Nanobody design against nitrogen regulatory protein P-II

Target sequence, P-II: MKLVTAVIKPFKLDEVREALSALGVQGLTVTEVKGFGRQKGQTEIYRGAEYMVSFLPKVKLEVAITDNLVDQVVEAITKTAQTGKIGDGKIFVLDVSQAVRIRTGETGDDAL

Starting nanobody (VHH): QVQLQESGGGLVQAGGSLRLSCTYSGQISNIYALGWFRQAPGKERETVATIVTSNSVIQYADAVKGRFTISRDNAKDTVYLEMNSLKPEDTAVYYCASLVYYKGEPPYVNWGQGTQVTVSS

Co-folded model of the target and the binder:
Amino acid sequence: MKLVTAVIKPFKLDEVREALSALGVQGLTVTEVKGFGRQKGQTEIYRGAEYMVSFLPKVKLEVAITDNLVDQVVEAITKTAQTGKIGDGKIFVLDVSQAVRIRTGETGDDAL
Amino acid sequence: QVQLQESGGGLVQAGGSLRLSCTYSGQISNIYALGWFRQAPGKERETVATIVTSNSVIQYADAVKGRFTISRDNAKDTVYLEMNSLKPEDTAVYYCASLVYYKGEPPYVNWGQGTQVTVSS
Repeated sequence: MKLVTAVIKPFKLDEVREALSALGVQGLTVTEVKGFGRQKGQTEIYRGAEYMVSFLPKVKLEVAITDNLVDQVVEAITKTAQTGKIGDGKIFVLDVSQAVRIRTGETGDDAL
Repeated sequence: QVQLQESGGGLVQAGGSLRLSCTYSGQISNIYALGWFRQAPGKERETVATIVTSNSVIQYADAVKGRFTISRDNAKDTVYLEMNSLKPEDTAVYYCASLVYYKGEPPYVNWGQGTQVTVSS
């Protein structure tokens, strides 16, 4: 079992969700985040005062999947979320040492 | 490019069985995954079952595990959904879908027109 975590541009979320659903991915957690990296922060003006916006909006996706689906999921996220510009994000694949479905107590791949 | 046609829907009593078929044609070498989805009135479309074409990895929604079986017949270019122990809550329009990838383009999902399944109590 792997946990695939991806930080992507917010406007790509719906396309990624649809592609992953066609791969049978059903549990998808989304967190609204802010990222700082090569894009740097931006300056905004509000009510005549200048604000430094040091971080840009992103979404973080998390999906737990069986090992045999990892390559397809990573490819789908990469190809769907890619724009070719700075800030497209990153994907991390993590080992899951234990998974438990809270409702049933099912473990491992059965918890998916 | 890829075309999907569903058949096999209908009316069935609770506890009964149905077999849905979806024939795919066109540039079928570009299909990465095939699946069945369903949409009940007033609800969002949801995954029922999927199969990855390269390694035959299958996924089922929890609500259908142990009752439904997805399978392929590569000789007939057909994906099936065998539905057993049907319940009224399985009533929906069932859609065949394919995840399609052309070189140089992002993956996209291609949808069939749907077939109605109605399970009476």

The site comprised the target's helical residues K12, E15, E18, A19, S21, A22, L23, N68, L69, Q72, E75, A76, K79 and T80, and its loop residues G24, Q26, T66 and R101. The starting binder met it through CDR2, CDR3 and part of the framework. Every structure and binding effect here was computed, not measured.

Numbering runs sequentially along each chain, with no antibody scheme. All changes were to the binder, and each trial was built on and compared with the working design, the best one up to that point.

Trial 1 made the change P107Y in CDR3, where the proline lay against the target's K79. The variant seemed, in prediction, to bind far less strongly than the working design. It had no reliable placement on the target, so contacts could not explain the drop, and the starting design stayed.

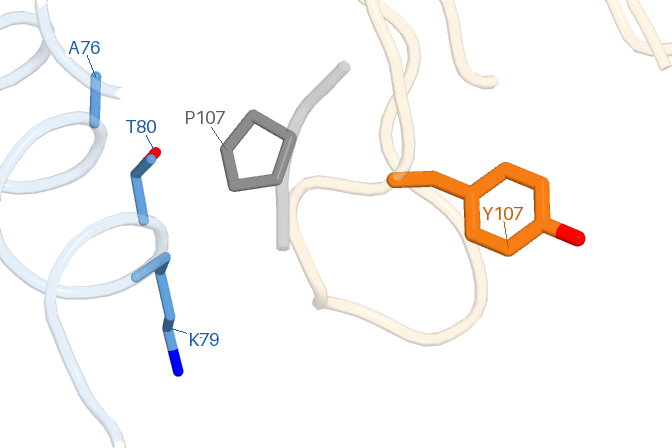
P107Y overlaid on the earlier pose near target A76, K79 and T80, with the old side chain gray, the new one orange and target residues blue. Dashes in these pictures mark polar contacts in a single prediction; only those that persist from model to model count as bonds in the text.

Trial 2 tried L99I, altering a CDR3 leucine that rested on the target's A19 and L23. With isoleucine swapped in, the nanobody ended up a much weaker predicted binder, with no dependable pose. Isoleucine is equally hydrophobic but branches nearer the backbone, so this nonpolar patch may select for shape as well.

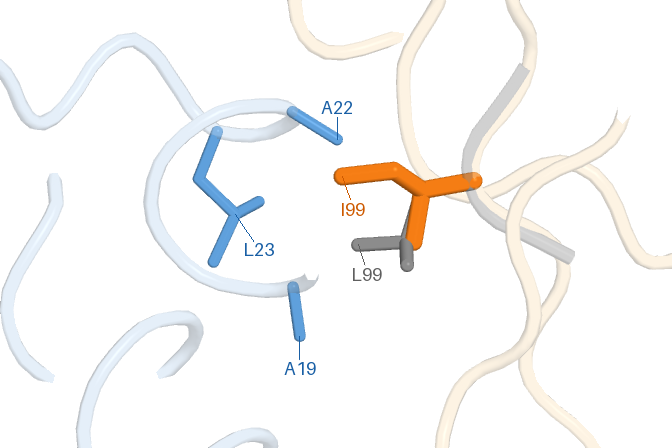
L99I overlaid on the earlier pose, beside target A19, A22 and L23.

Trial 3 combined Y32L, T50I and P107V. Y32 in CDR1 grazed the target's E75, T50 in CDR2 contacted L23 and G24 and hydrogen-bonded to the G24 backbone, and P107 met K79. Following these changes, the complex showed severely impaired predicted binding and an uncertain arrangement. Isoleucine lacks threonine's hydroxyl, which may have cost the hydrogen bond, but no single change could be blamed.

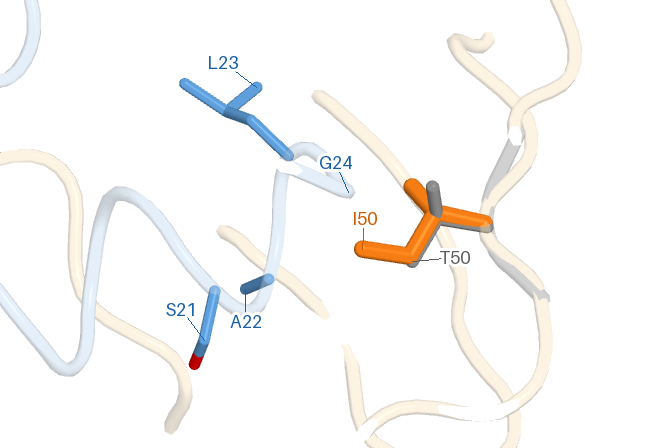
T50I overlaid on the earlier pose, near target S21, A22, L23 and G24.

Trial 4 introduced E105S at a CDR3 glutamate with no lasting target contact. By the model's reckoning, the variant was a stronger binder, and it became the working design. The serine made no lasting contact either, leaving the gain unexplained; an indirect effect of lost charge or altered loop shape was possible. In this design, binder P107 also reached the target's T80, and Y101 reached E75.

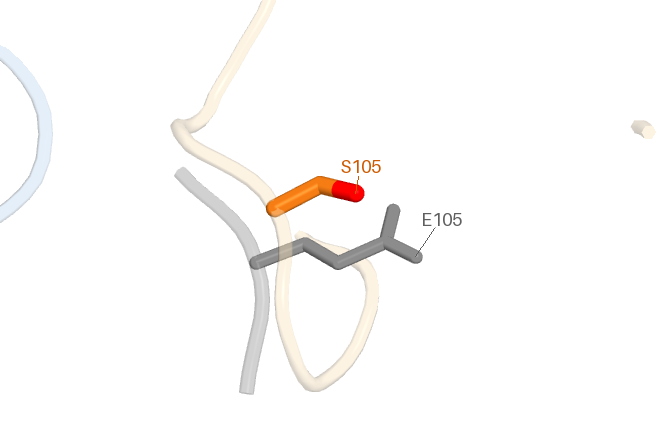
E105S, with no target residue close enough to be drawn.

Trial 5 returned to P107Y, now alongside S105, with the proline lying against the target's K79 and T80. The variant appeared in the model to bind about as strongly as the working design, which was retained. The tyrosine spread over E75, A76 and K79. Binder L99 gained A22 and P106 gained T80, while Y101 lost E75, so gains and losses may have balanced. The contrast with trial 1 suggested that tolerance for tyrosine depended on residue 105.

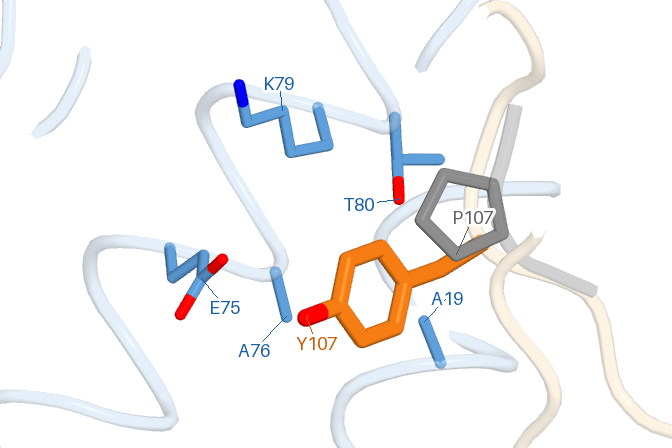
P107Y among target A19, E75, A76, K79 and T80.

Trial 6 brought together A33M, T50R and S54E. A33 in CDR1 brushed the target's A22 and L23, T50 held L23 and G24 with its hydrogen bond, and S54 in CDR2 skimmed Q72. The swaps left a far weaker predicted binder that could not be docked with confidence. Methionine and arginine may have crowded the target's A22 to G24 stretch, though neither was tested alone.

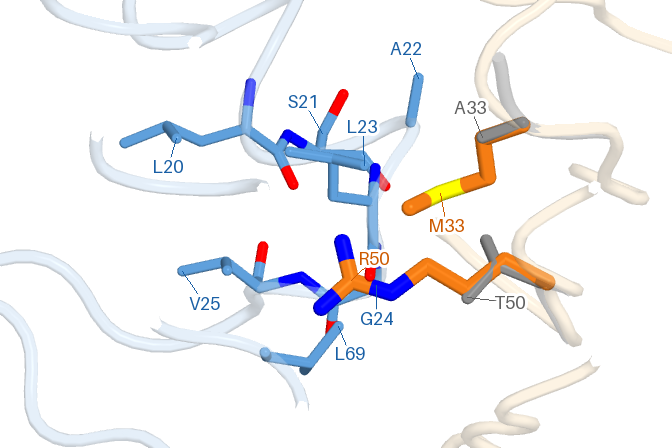
T50R and A33M overlaid on the earlier pose, around target A22, L23, G24 and L69.

Trial 7 tested L99P, at the leucine covering the target's A19 and L23. After this change, computed binding was greatly impaired and the pose was unreliable. Proline has a shorter reach and restricts the backbone. Like isoleucine, it probably could not reproduce leucine's fit against this helix.

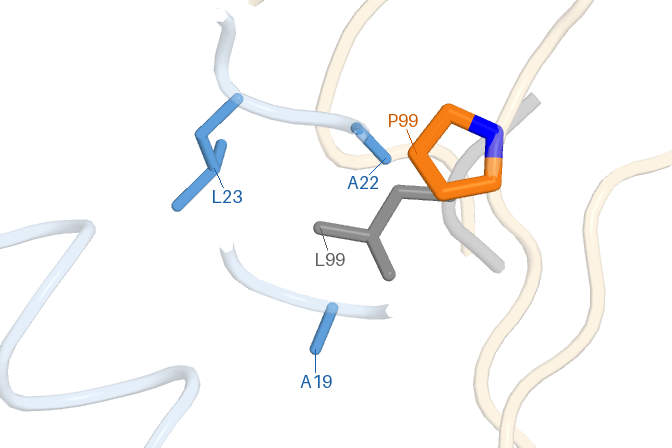
L99P beside target A19, A22 and L23.

Trial 8 made A33V, Y101K and P107I. A33 lightly touched the target's A22 and L23, Y101 in CDR3 leaned on E75 and K79, and P107 met K79 and T80. The model judged the variant a much weaker binder and found no convincing pose. Replacing a ring with a positive charge beside the target's K79 could have been unfavorable, but the other changes may have mattered as much.

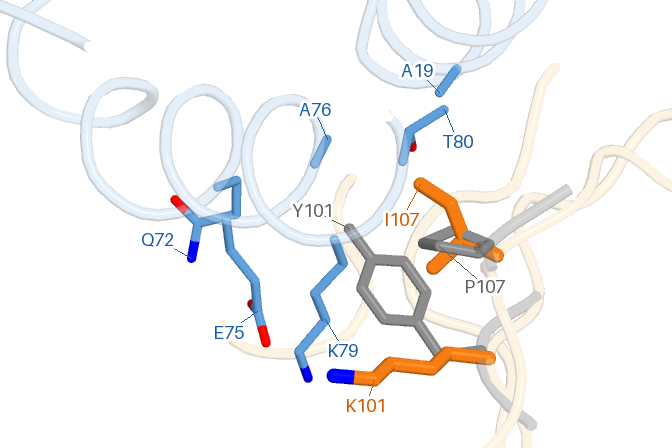
P107I and Y101K overlaid on the earlier pose, near target E75, A76, K79 and T80.

Trial 9 combined Y32K, T53V and I58T. Y32 had marginal contact with the target's E75, and the CDR2 residues T53 and I58 had no persistent contact. The variant looked far weaker than the working design in predicted binding, and its position was uncertain. So little direct contact could not account for this, although the changes might have disturbed the binder's own loops.

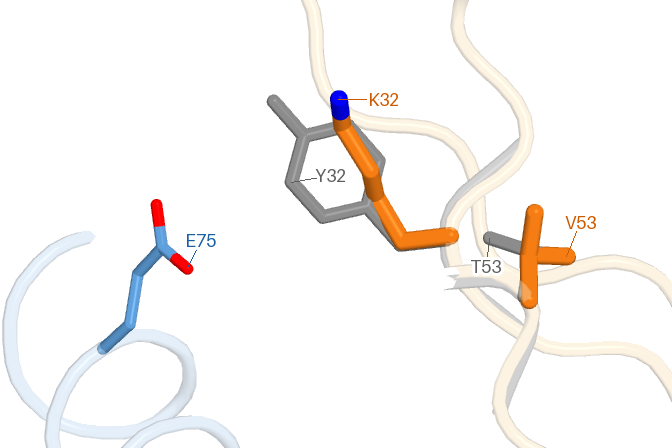
Y32K and T53V overlaid on the earlier pose, with target E75.

Trial 10 combined I28T, Y32L and P107Y. I28 in CDR1 had no regular target contact, Y32 grazed E75, and P107 lay against K79 and T80. With these swapped in, the nanobody ended up a stronger predicted binder, and all three were carried into the working design.

Neither T28 nor L32 made steady contact. Y107 covered the target's E75, A76 and K79, binder L99 gained A22, and Y101 lost E75. A tyrosine ring can lie over alanine and the aliphatic stems of glutamate and lysine, which plausibly suited this helix. Yet P107Y alone had given similar contacts without a gain in trial 5, so the CDR1 changes probably contributed, by themselves or together with it.

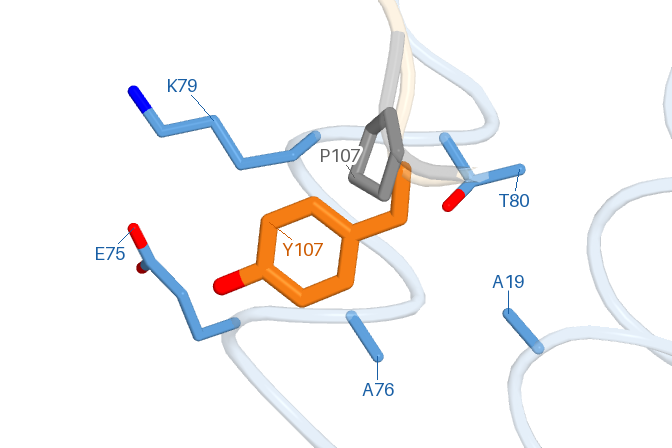
P107Y with target A19, E75, A76, K79 and T80 around it.

Trial 11 tried Y101H, where the tyrosine leaned on the target's K79. Following the change, the complex showed essentially unchanged predicted binding, and the working design kept its tyrosine. Histidine preserved the K79 contact, suggesting that a smaller flat ring was enough and the phenolic hydroxyl was dispensable.

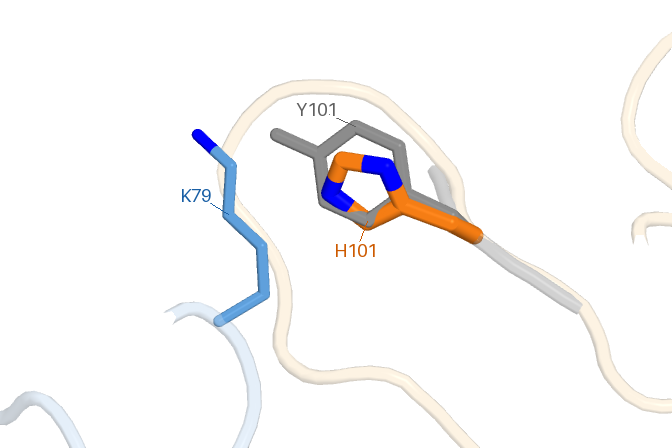
Y101H next to target K79.

Trial 12 made V52L, Y107R and V109A. V52 in CDR2 contacted the target's Q72, Y107 covered E75, A76 and K79, and V109 in CDR3 met E18. By the model's estimate this was a far weaker binder, without a trustworthy pose. Arginine placed a positive charge near K79 and alanine shortened the reach toward E18, either of which might have contributed.

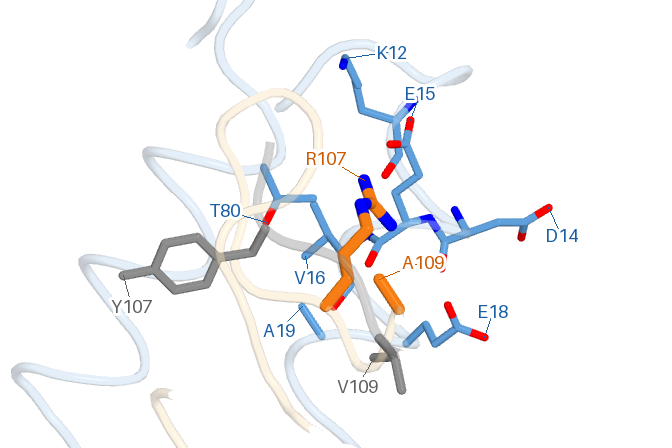
Y107R and V109A overlaid on the earlier pose, near target E15, E18, A19 and T80.

Trial 13 tested Y107W, at the tyrosine spanning the target's E75, A76 and K79. The prediction suggested that the variant bound much less strongly than the working design. Tryptophan touched the same residues, and framework T47 gained a hydrogen bond to the target's S21, but binder L99 lost A22 and Y101 lost K79. The larger ring may have kept its own contacts by displacing its CDR3 neighbors.

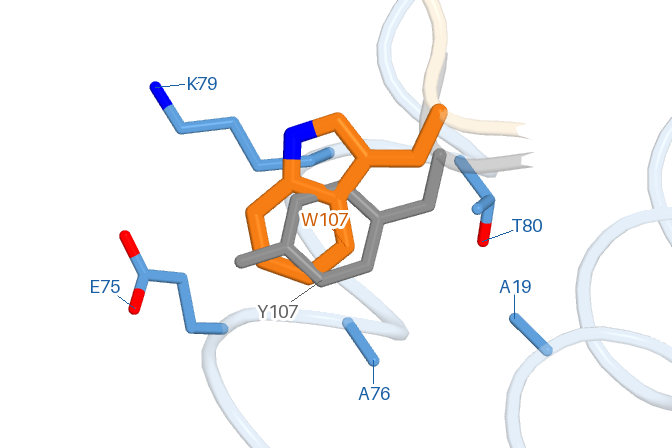
Y107W among target A19, E75, A76, K79 and T80.

Trial 14 combined V52M, S54D and L99F. V52 contacted the target's Q72, S54 only brushed it, and L99 sat on A19, A22 and L23. These swaps yielded a much weaker binder in the model, with no settled pose. A bulky phenylalanine fitting poorly would agree with the earlier shape sensitivity at 99, but the CDR2 changes prevented a firm assignment.

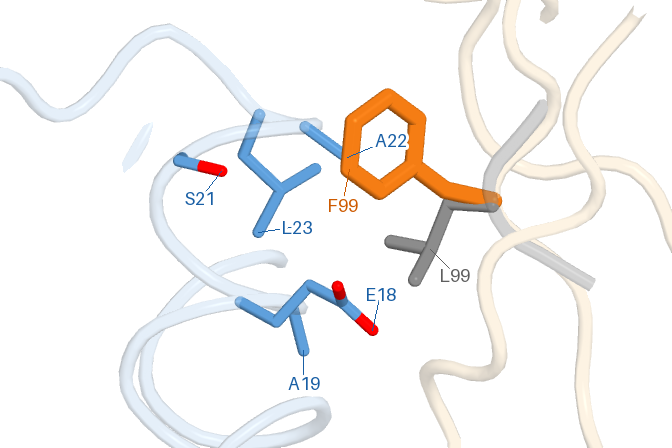
L99F overlaid on the earlier pose, near target E18, A19, A22 and L23.

Trial 15 made L99I, Y101F and P106I, all in CDR3. L99 rested on the target's A19, A22 and L23, Y101 met K79, and P106 skirted K12, E15, K79 and T80. Afterward, predicted binding was sharply impaired and the binder's placement was doubtful. L99I had been costly alone in trial 2 and may have sufficed here, so little could be learned about the other changes.

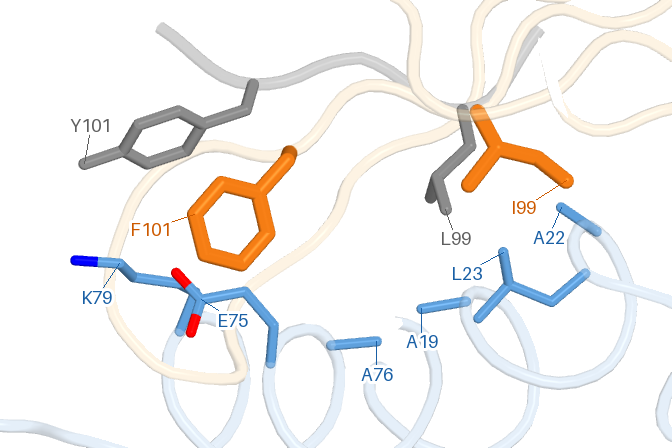
L99I and Y101F overlaid on the earlier pose, near target A19, A22, L23 and K79.

Trial 16 changed CDR2 with T50Y, N55H and Q59M. T50 contacted the target's A22, L23 and G24, including the G24 backbone hydrogen bond, N55 hydrogen-bonded to the N68 backbone, and Q59 lay against G24 and L69. The model rated the variant a far weaker binder and could not place it reliably. Backbone hydrogen bonds need close spacing, which the larger rings may have disrupted, though the effects were not separated.

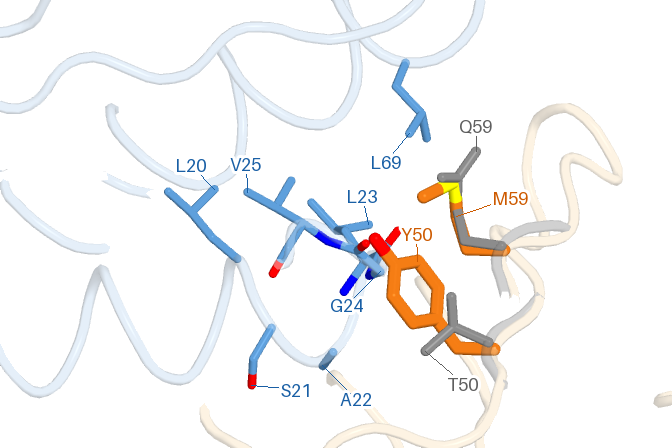
Q59M and T50Y overlaid on the earlier pose, around target A22, L23, G24 and L69.

Trial 17 combined Y101F, P106L and Y107R. Y101 leaned on the target's K79, P106 lightly touched K12, E15, K79 and T80, and Y107 spanned E75, A76 and K79. As modelled, the variant seemed to bind far less strongly, and its pose was unresolved. Losing the ring at 107 or proline's stiffness at 106 could each have unsettled CDR3.

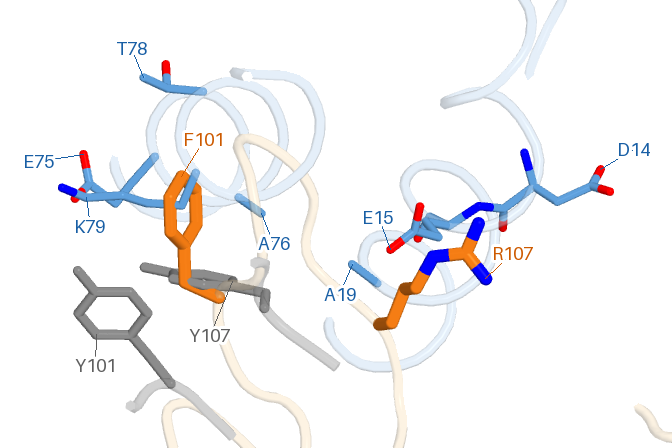
Y101F and Y107R overlaid on the earlier pose, near target E15, E75, A76 and K79.

Trial 18 tried Y107H alone, at the tyrosine lying across the target's E75, A76 and K79. With histidine in place, the nanobody became a much weaker predicted binder and lacked a credible pose. The smaller, more polar ring may have covered the helix poorly. Taken with tryptophan, this suggested that being aromatic was not sufficient at 107.

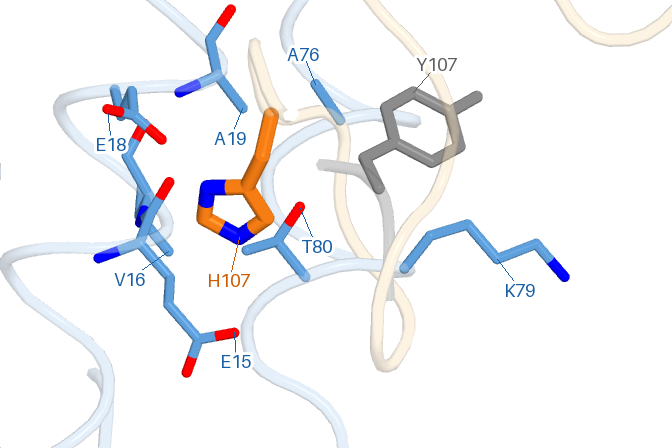
Y107H overlaid on the earlier pose, near target A19, A76, K79 and T80.

Trial 19 made L99I, P106L and Y107T. L99 covered the target's A19, A22 and L23, P106 grazed K12, E15, K79 and T80, and Y107 met E75, A76 and K79. Following these changes, computed binding was heavily impaired, with no well-defined complex. Both 99 and 107 had been sensitive to single changes, so a poorer fit at either was plausible.

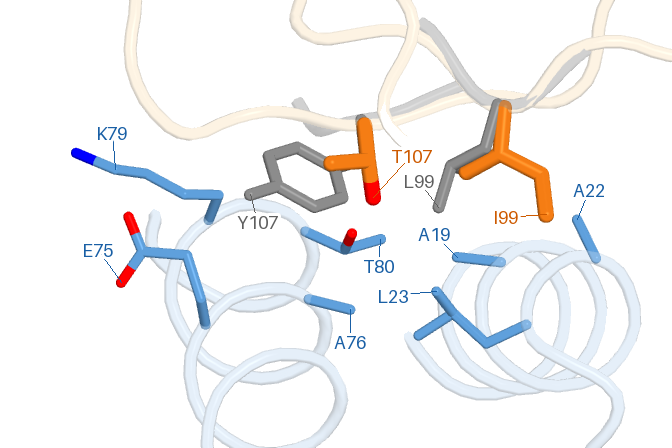
Y107T and L99I overlaid on the earlier pose, near target A19, L23, E75, A76 and K79.

The best design overall came from trial 10 and carried I28T, Y32L, E105S and P107Y. It was predicted to bind far better than the starting nanobody, with moderate confidence in the modelled interface.

Final sequence: QVQLQESGGGLVQAGGSLRLSCTYSGQTSNILALGWFRQAPGKERETVATIVTSNSVIQYADAVKGRFTISRDNAKDTVYLEMNSLKPEDTAVYYCASLVYYKGSPYYVNWGQGTQVTVSS

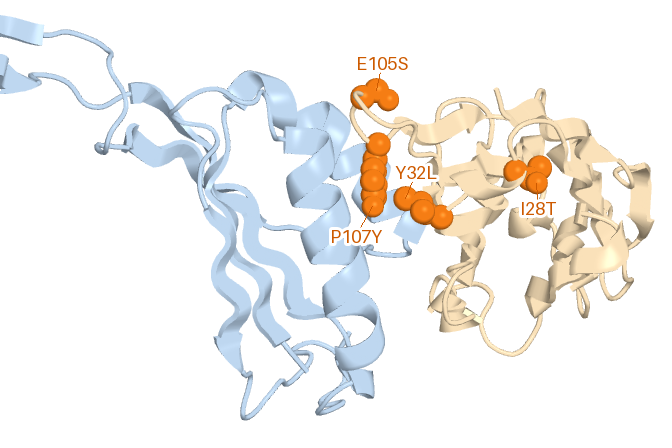
The whole final complex, with the target pale blue, the binder pale orange and side chains that differ from the start as orange spheres.

For this target, the predictions favored a closely fitted CDR3: leucine at binder position 99 against the target's A19, A22 and L23, tyrosine or histidine at 101 against K79, and tyrosine at 107 across E75, A76 and K79. Tyrosine at 107 was favored only in company, with S105 and the T28 and L32 pair, whose benefits the contacts did not explain.

The rest of the modelled interface used small polar side chains, binder T50 and N55, to hydrogen-bond to the target's G24 and N68 backbones. Binder V52 met Q72, V57 met N68 and L69, Q59 met G24 and L69, and V109 met E18. In the framework, F37 contacted the target's S21, the Y60 backbone hydrogen-bonded to Q26, and D62 formed a salt bridge with R101. None of these positions was varied alone, so keeping them was the cautious choice.

The predictions argued most clearly against isoleucine or proline at 99 and tryptophan or histidine at 107. Larger side chains at 33, 50 and 52, and replacements for P106, also fared badly, but only in combinations, so they remained suspects without individual evidence.